An aspartate sits on a helix of the DUF3168 domain-containing protein, with glutamates a turn away on either side and leucines close by. This acidic, partly oily surface is the target site for a nanobody.

Target sequence: MKDLSELEFSDLVYEKLENLYKNKPILSNPNTESKFPILELHTPLKSVNLTENGFPIRSTFQISITCWNEKQRQAMKMIDKVDKKLQELNFTRTNTSPAVYDPILQKYGITITFEVCYNSITTSFNLR

Starting nanobody: QVQLVESGGGLVQAGGTLKLSCAASGSILKFVQMAWYRQAPGKQRELVASIFIEYFLEYADSVKGRFTISKDNAENTLYLRMNSLKPEDTAVYYCKARERSGNYLEDYWGQGTQVTVSS

Predicted complex (target, then binder):
Amino acid sequence: MKDLSELEFSDLVYEKLENLYKNKPILSNPNTESKFPILELHTPLKSVNLTENGFPIRSTFQISITCWNEKQRQAMKMIDKVDKKLQELNFTRTNTSPAVYDPILQKYGITITFEVCYNSITTSFNLR
Amino acid sequence: QVQLVESGGGLVQAGGTLKLSCAASGSILKFVQMAWYRQAPGKQRELVASIFIEYFLEYADSVKGRFTISKDNAENTLYLRMNSLKPEDTAVYYCKARERSGNYLEDYWGQGTQVTVSS
Repeated sequence: MKDLSELEFSDLVYEKLENLYKNKPILSNPNTESKFPILELHTPLKSVNLTENGFPIRSTFQISITCWNEKQRQAMKMIDKVDKKLQELNFTRTNTSPAVYDPILQKYGITITFEVCYNSITTSFNLR
Repeated sequence: QVQLVESGGGLVQAGGTLKLSCAASGSILKFVQMAWYRQAPGKQRELVASIFIEYFLEYADSVKGRFTISKDNAENTLYLRMNSLKPEDTAVYYCKARERSGNYLEDYWGQGTQVTVSS
């Protein structure tokens, strides 16, 4: 039995995504020294859906990821790779932002959001 | 700064068993993940087994049901028990530990131990 924190969840997602591209994911905004393509992992959200004796037994996690690339279509292609990897953990993509151009970086970013249910008793991620 | 030393490799016949150990120079409680990787000659290093925060185990498909990852926090040691060994398991096996340092994840690697499985 394990109640999973937001930080632990973030570290797990990092582990799952770190080998998709040559550049490892970043946990903060990219800067002019960053190398691209790159994934930016945002701080996850956790909602406790069910407790027993004050202990969380069912939770919903939500995490957003920004796919940064040179061109809009290349950033769009990054979505497919992230989708395939996170689907292995029963994640569902619930939102995709419009592409945003960052003029300082001269790069396009697309932010995608995933959701997953967590069972503290079985220590597993489940659909819905 | 953290040192990982693997041991327990060697020559074994197919169908045999080995237990690898990875001794850490300090407490392993600080690591968010520990893992075993292997590298066969001419191939890229690949994940064999991983334990994340005590609860999330992952195994390469090729070793599922045959290998078991575990750790002993009191002894600061990671283990890999390898059963039903095959010649395809021949490789240098590396221990990895991952620590969170602020906004970064830092990886530490051992120098490896050779496992050779003869037919």

All structures and binding effects here come from computation, not measurement. Numbering runs sequentially along each chain, with no antibody scheme, making that aspartate target D11. Each mutant is built on and compared with the baseline, the best design so far.

## Mutant 1

Problem: For binding to the target, is R100→Y in CDR3 an upgrade or a downgrade?

Solution: A large predicted downgrade. Binder R100 forms a salt bridge with target D11 and rests against target L7. Tyrosine cannot be placed reliably, but losing the positive charge is a plausible cause.

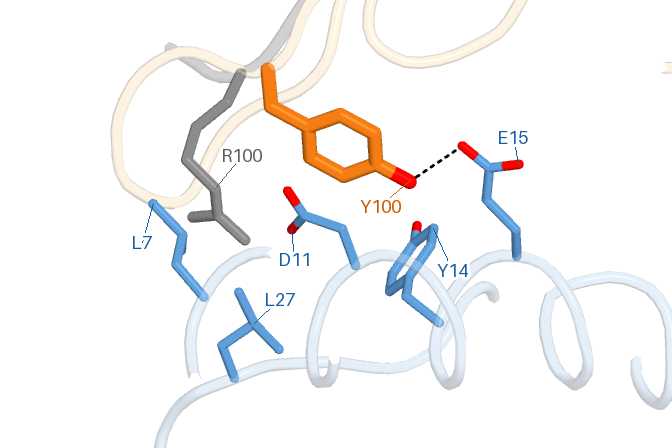
R100→Y near target L7, D11 and Y14, with the old side chain gray, the new one orange and target residues blue. Here and below, any dashes link polar atoms that lie close in one sampled model; only those that persist from model to model count as bonds in the text.

## Mutant 2

Problem: How would binding shift if the binder took on L105→Y in CDR3?

Solution: It is predicted to strengthen greatly, and this mutant becomes the baseline. Leucine touches target Y14. Tyrosine keeps that contact and also reaches target D11, lying against it and forming a hydrogen bond. This apparently outweighs the loss of binder S50's hydrogen bond to target E15.

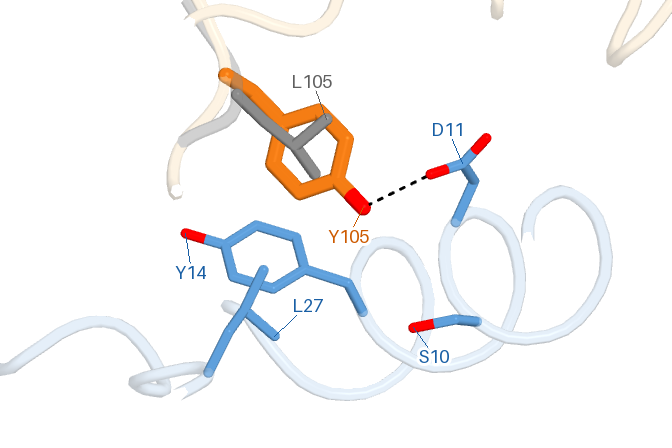
L105→Y with target D11 and Y14.

## Mutant 3

Problem: Does R100→N undermine what the baseline already does well?

Solution: Yes, predicted binding falls sharply. Asparagine hydrogen-bonds to target D11, but the salt bridge and the contact with target L7 disappear. A short, neutral amide seems a poor substitute for arginine's reach and charge.

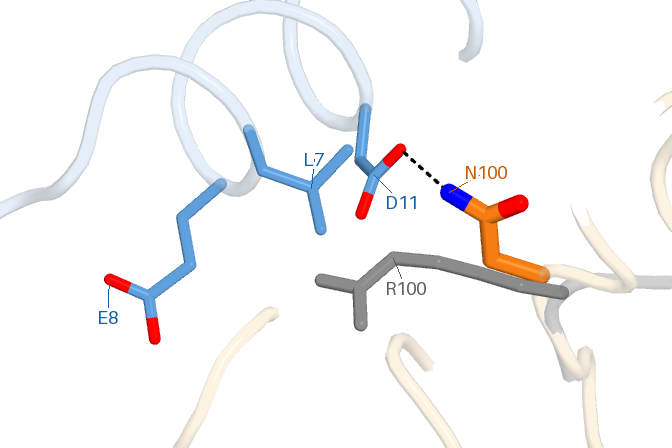
R100→N with target L7, E8 and D11.

## Mutant 4

Problem: Is F52→Y in CDR2 an upgrade or a downgrade?

Solution: A predicted downgrade. Phenylalanine lies across target D11, L12 and E15. Tyrosine gains a hydrogen bond to E15 but leaves D11, suggesting that accommodating the hydroxyl draws the ring out of a better position.

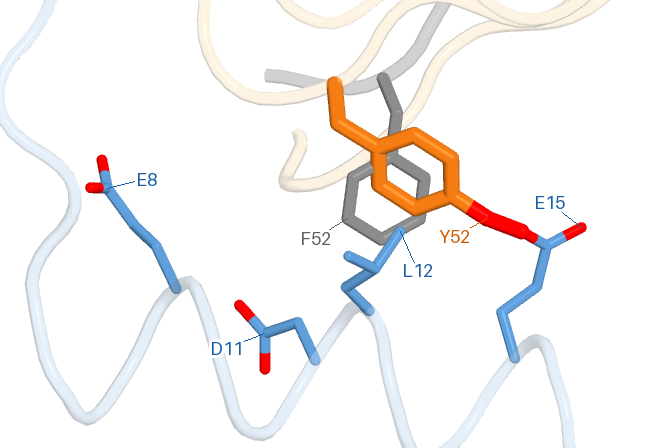
F52→Y with target D11, L12 and E15.

## Mutant 5

Problem: How would binding shift with V32→I in CDR1?

Solution: It is expected to strengthen, and the change is kept. Valine only grazes target D11, whereas isoleucine, one carbon larger, settles against it. Binder Y104 also gains contact with target L27 and a hydrogen bond to its backbone, so some benefit may be indirect.

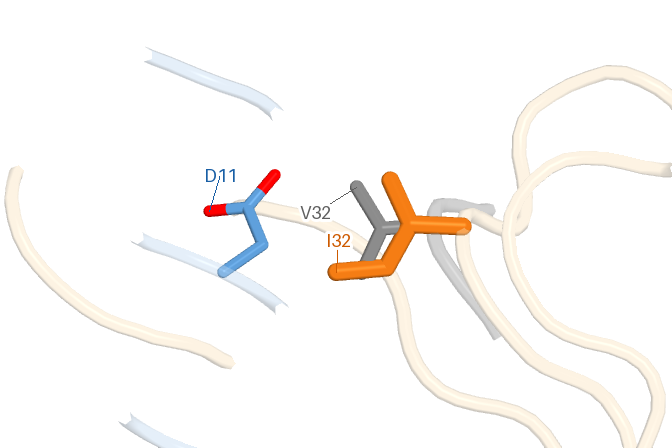
V32→I with target D11.

## Mutant 6

Problem: Does R98→M in CDR3 undermine the baseline?

Solution: Yes, modelled binding weakens. Arginine's salt bridge with target E18 gives way to methionine packing against target Y14 and E15. Binder K96 and D107 form salt bridges with target E18 and K24, respectively, but binder Y104 leaves the target loop at I26 and L27. The gains apparently fail to cover the losses.

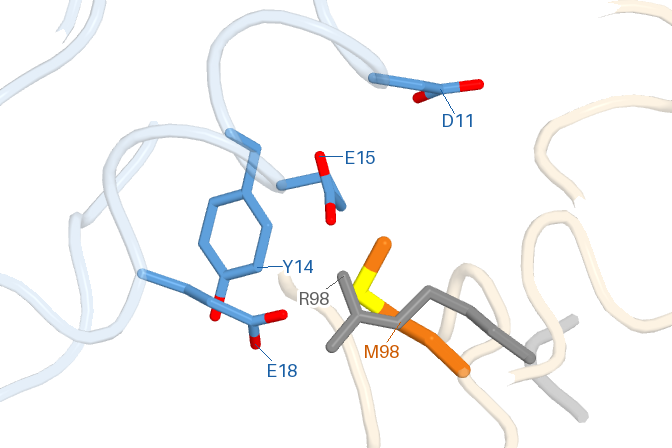
R98→M with target Y14, E15 and E18.

## Mutant 7

Problem: Is Y105→F an upgrade or a downgrade?

Solution: A steep downgrade in predicted binding. The ring still meets target D11 and Y14, but the hydrogen bond to D11 is gone, and binder F52 loses touch with target E15. Since only the hydroxyl is removed, it probably supplies much of tyrosine's advantage.

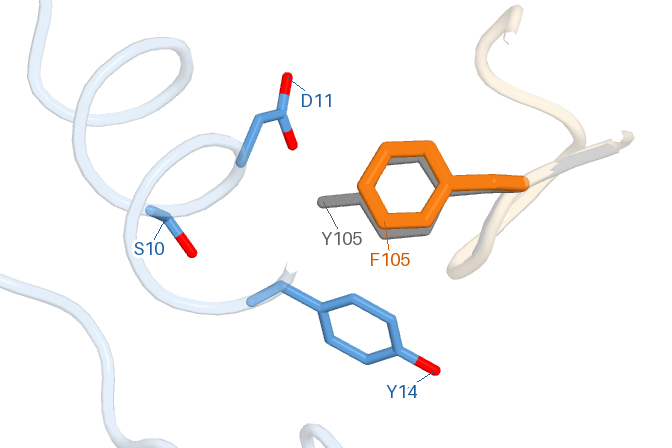
Y105→F with target S10, D11 and Y14.

## Mutant 8

Problem: How would binding shift if CDR1 took on Q33→S?

Solution: It is predicted to stay about level, so the baseline keeps glutamine. Both side chains hydrogen-bond to target E15, which may explain the tolerance despite some reshuffled contacts in CDR2.

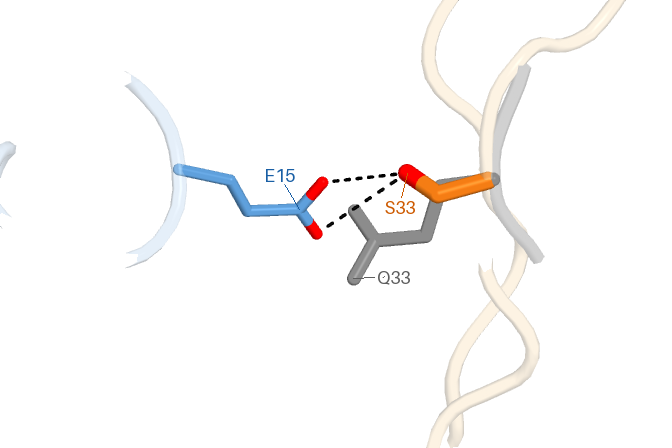
Q33→S with target E15.

## Mutant 9

Problem: Does Y55→V in CDR2 undermine what the baseline does well?

Solution: No, it improves predicted binding and is carried forward. In the baseline, tyrosine contacts only target K2, while valine meets both K2 and target T123. A compact, branched side chain may fit this spot more snugly.

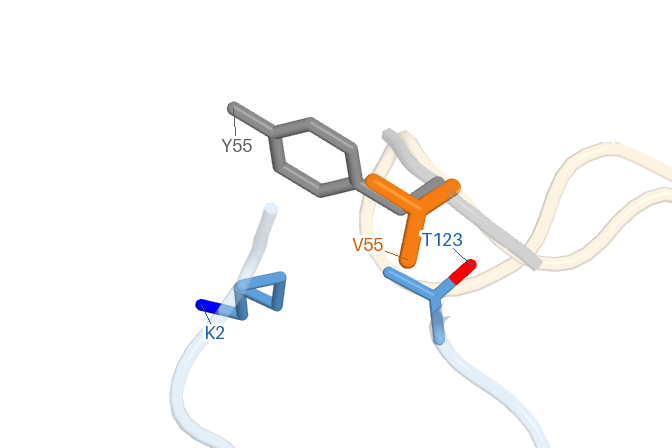
Y55→V with target K2 and T123.

## Mutant 10

Problem: Is R100→F an upgrade or a downgrade?

Solution: A major computed downgrade. Phenylalanine gives up target L7 and the D11 salt bridge to lean on target L27, while binder Y104 loses its hold on that loop. The ring may compete with Y104, and a new contact between binder I53 and target L4 does not compensate.

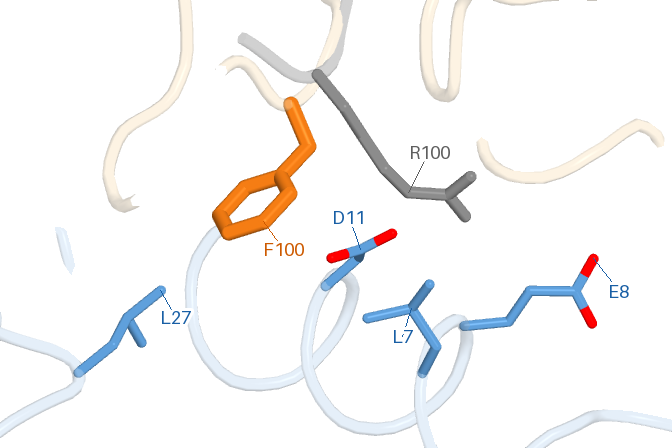
R100→F with target L7, D11 and L27.

## Mutant 11

Problem: How would binding shift with E58→Y in CDR2?

Solution: It is expected to weaken. Glutamate sits near the like charge of target E15 but forms a salt bridge with target K16. Tyrosine finds no lasting contact, so the lost attraction seems to matter more than the relieved repulsion.

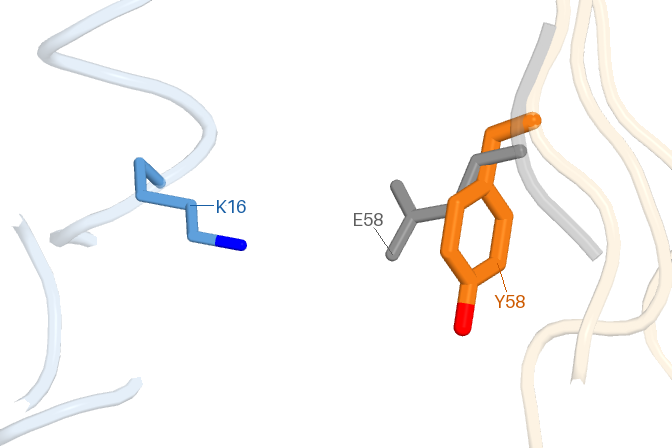
E58→Y with target K16.

## Mutant 12

Problem: Does R100→K undermine the baseline?

Solution: Yes, severely, according to the prediction. Lysine keeps a salt bridge with target D11 but loses target L7, and binder Y104 lets go of target I26 and L27. Charge alone appears insufficient, and arginine's length and flat guanidinium group may help organize CDR3.

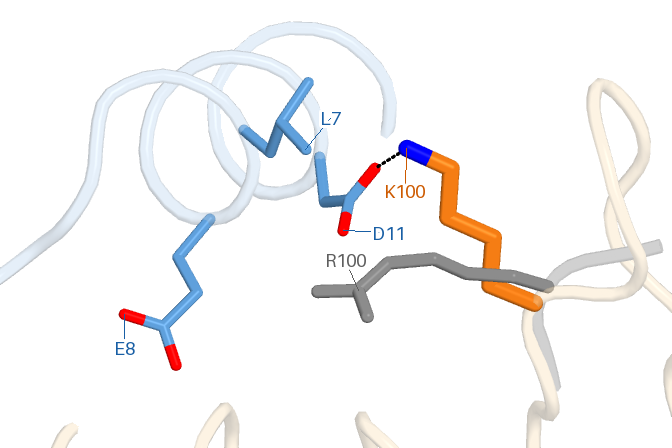
R100→K with target L7, E8 and D11.

## Mutant 13

Problem: Is I32→H an upgrade or a downgrade?

Solution: A large predicted downgrade. Histidine touches target D11 as isoleucine does, so the local contact does not explain it. Elsewhere, binder F56 loses target L4, and binder Y104 loses target I26 and its hydrogen bond to L27. The polar ring may unsettle the wider fit.

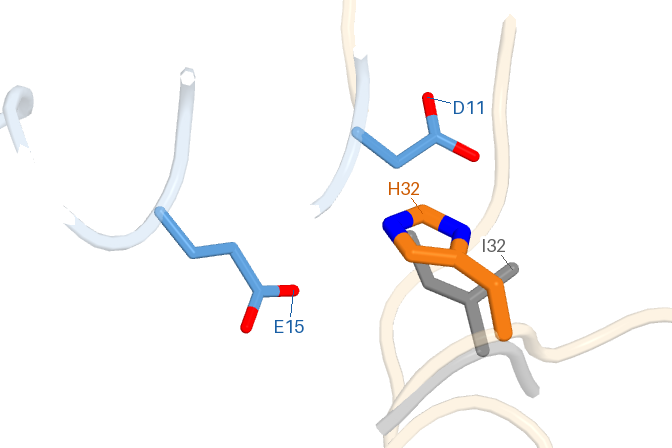
I32→H with target D11 and E15.

## Mutant 14

Problem: How would binding shift if the binder took on E58→N?

Solution: It is predicted to weaken. Asparagine, like tyrosine, makes no stable contact. Similar results from such different neutral side chains point to the missing salt bridge with target K16.

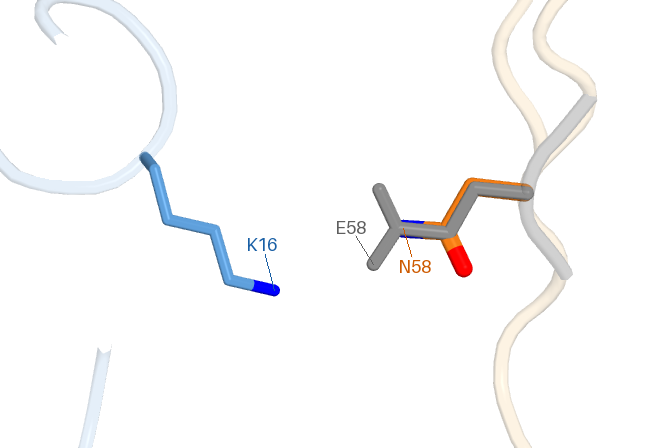
E58→N with target K16.

## Mutant 15

Problem: Does R98→L undermine what the baseline does well?

Solution: Yes, computed binding declines. Like methionine, leucine rests against target Y14 and E15 while binder K96 takes over the salt bridge with target E18. Binder V55 loses target T123, and binder Y104 loses part of its loop contact. Hydrophobic packing again seems unable to replace arginine.

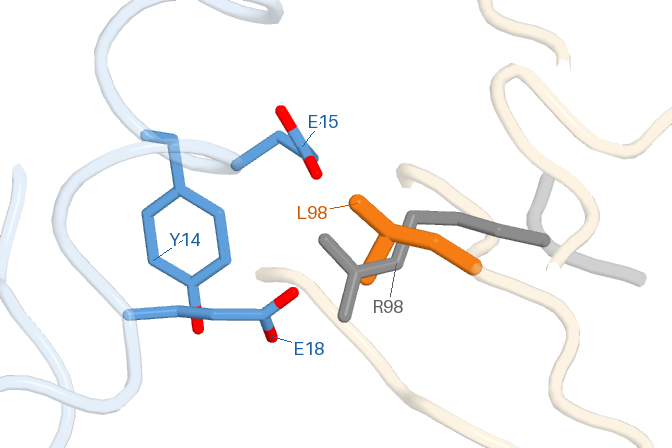
R98→L with target Y14, E15 and E18.

## Mutant 16

Problem: With V55 now in the baseline, is Y105→F an upgrade or a downgrade?

Solution: Again a large predicted downgrade. Packing against target D11 and Y14 survives without the hydrogen bond, and this time binder Y104 also leaves the target loop. The missing bond to D11 is common to both backgrounds, making it the likelier cause.

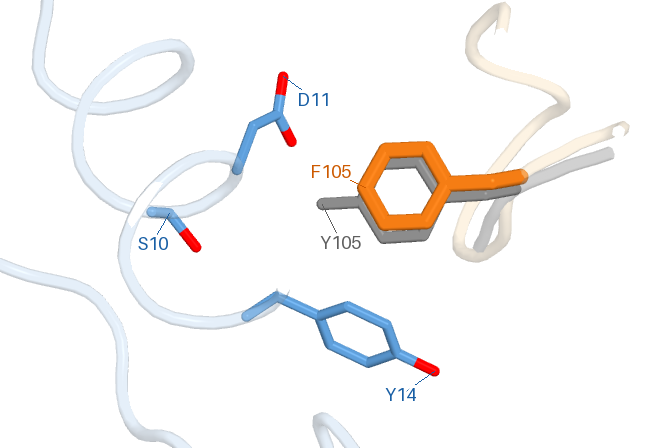
Y105→F with target S10, D11 and Y14.

## Mutant 17

Problem: How would binding shift with Y105→D?

Solution: It is expected to weaken greatly. Aspartate gives up tyrosine's contacts with target D11 and Y14 and puts a negative charge near target E18. Binder R98 gains a salt bridge with target E15, but binder R100 loses target L7. Repulsion probably compounds the lost packing and hydrogen bond.

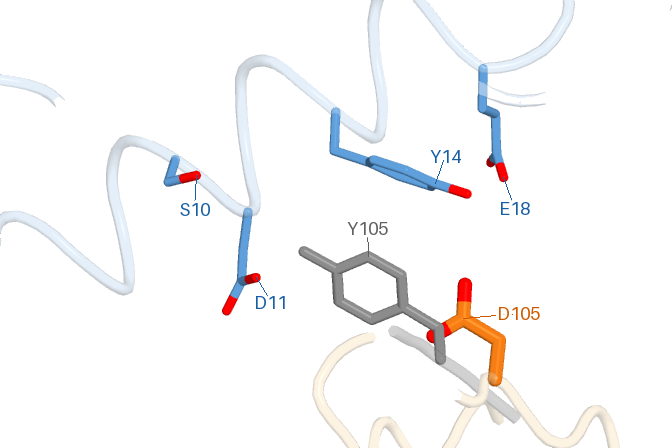
Y105→D with target D11, Y14 and E18.

## The final design

The best design carries V32→I + Y55→V + L105→Y. It is predicted to bind far better than the starting nanobody, with a confidently modelled interface.

Final nanobody: QVQLVESGGGLVQAGGTLKLSCAASGSILKFIQMAWYRQAPGKQRELVASIFIEVFLEYADSVKGRFTISKDNAENTLYLRMNSLKPEDTAVYYCKARERSGNYYEDYWGQGTQVTVSS

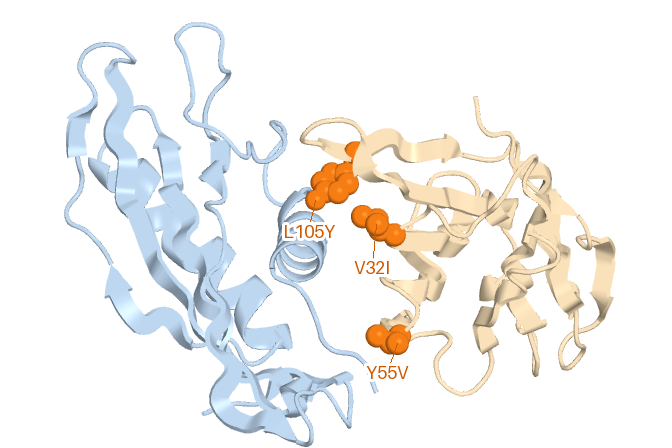
The final complex, with the target pale blue, the binder pale orange and side chains that differ from the start as orange spheres.

## What this target wants

The predictions favor surrounding target D11 with complementary binder side chains: arginine at 100 for charge and reach, tyrosine at 105 for packing and a hydrogen bond, and isoleucine at 32 and phenylalanine at 52 for close fit.

Farther out, they favor pairing binder R98 with target E18 and binder E58 with target K16. Valine is preferred to tyrosine at binder position 55, while either glutamine or serine at 33 can hydrogen-bond to target E15. Binder F56 covers target L4, L12, Y118 and F125, and binder Y104 holds the target loop at I26 and L27, though neither position is varied here.

In the binder, the predictions argue most strongly against replacing R100, even with lysine, removing the hydroxyl or adding an acid at 105, and placing histidine at 32. They also discourage tyrosine at 52 and neutral replacements at 58 or 98.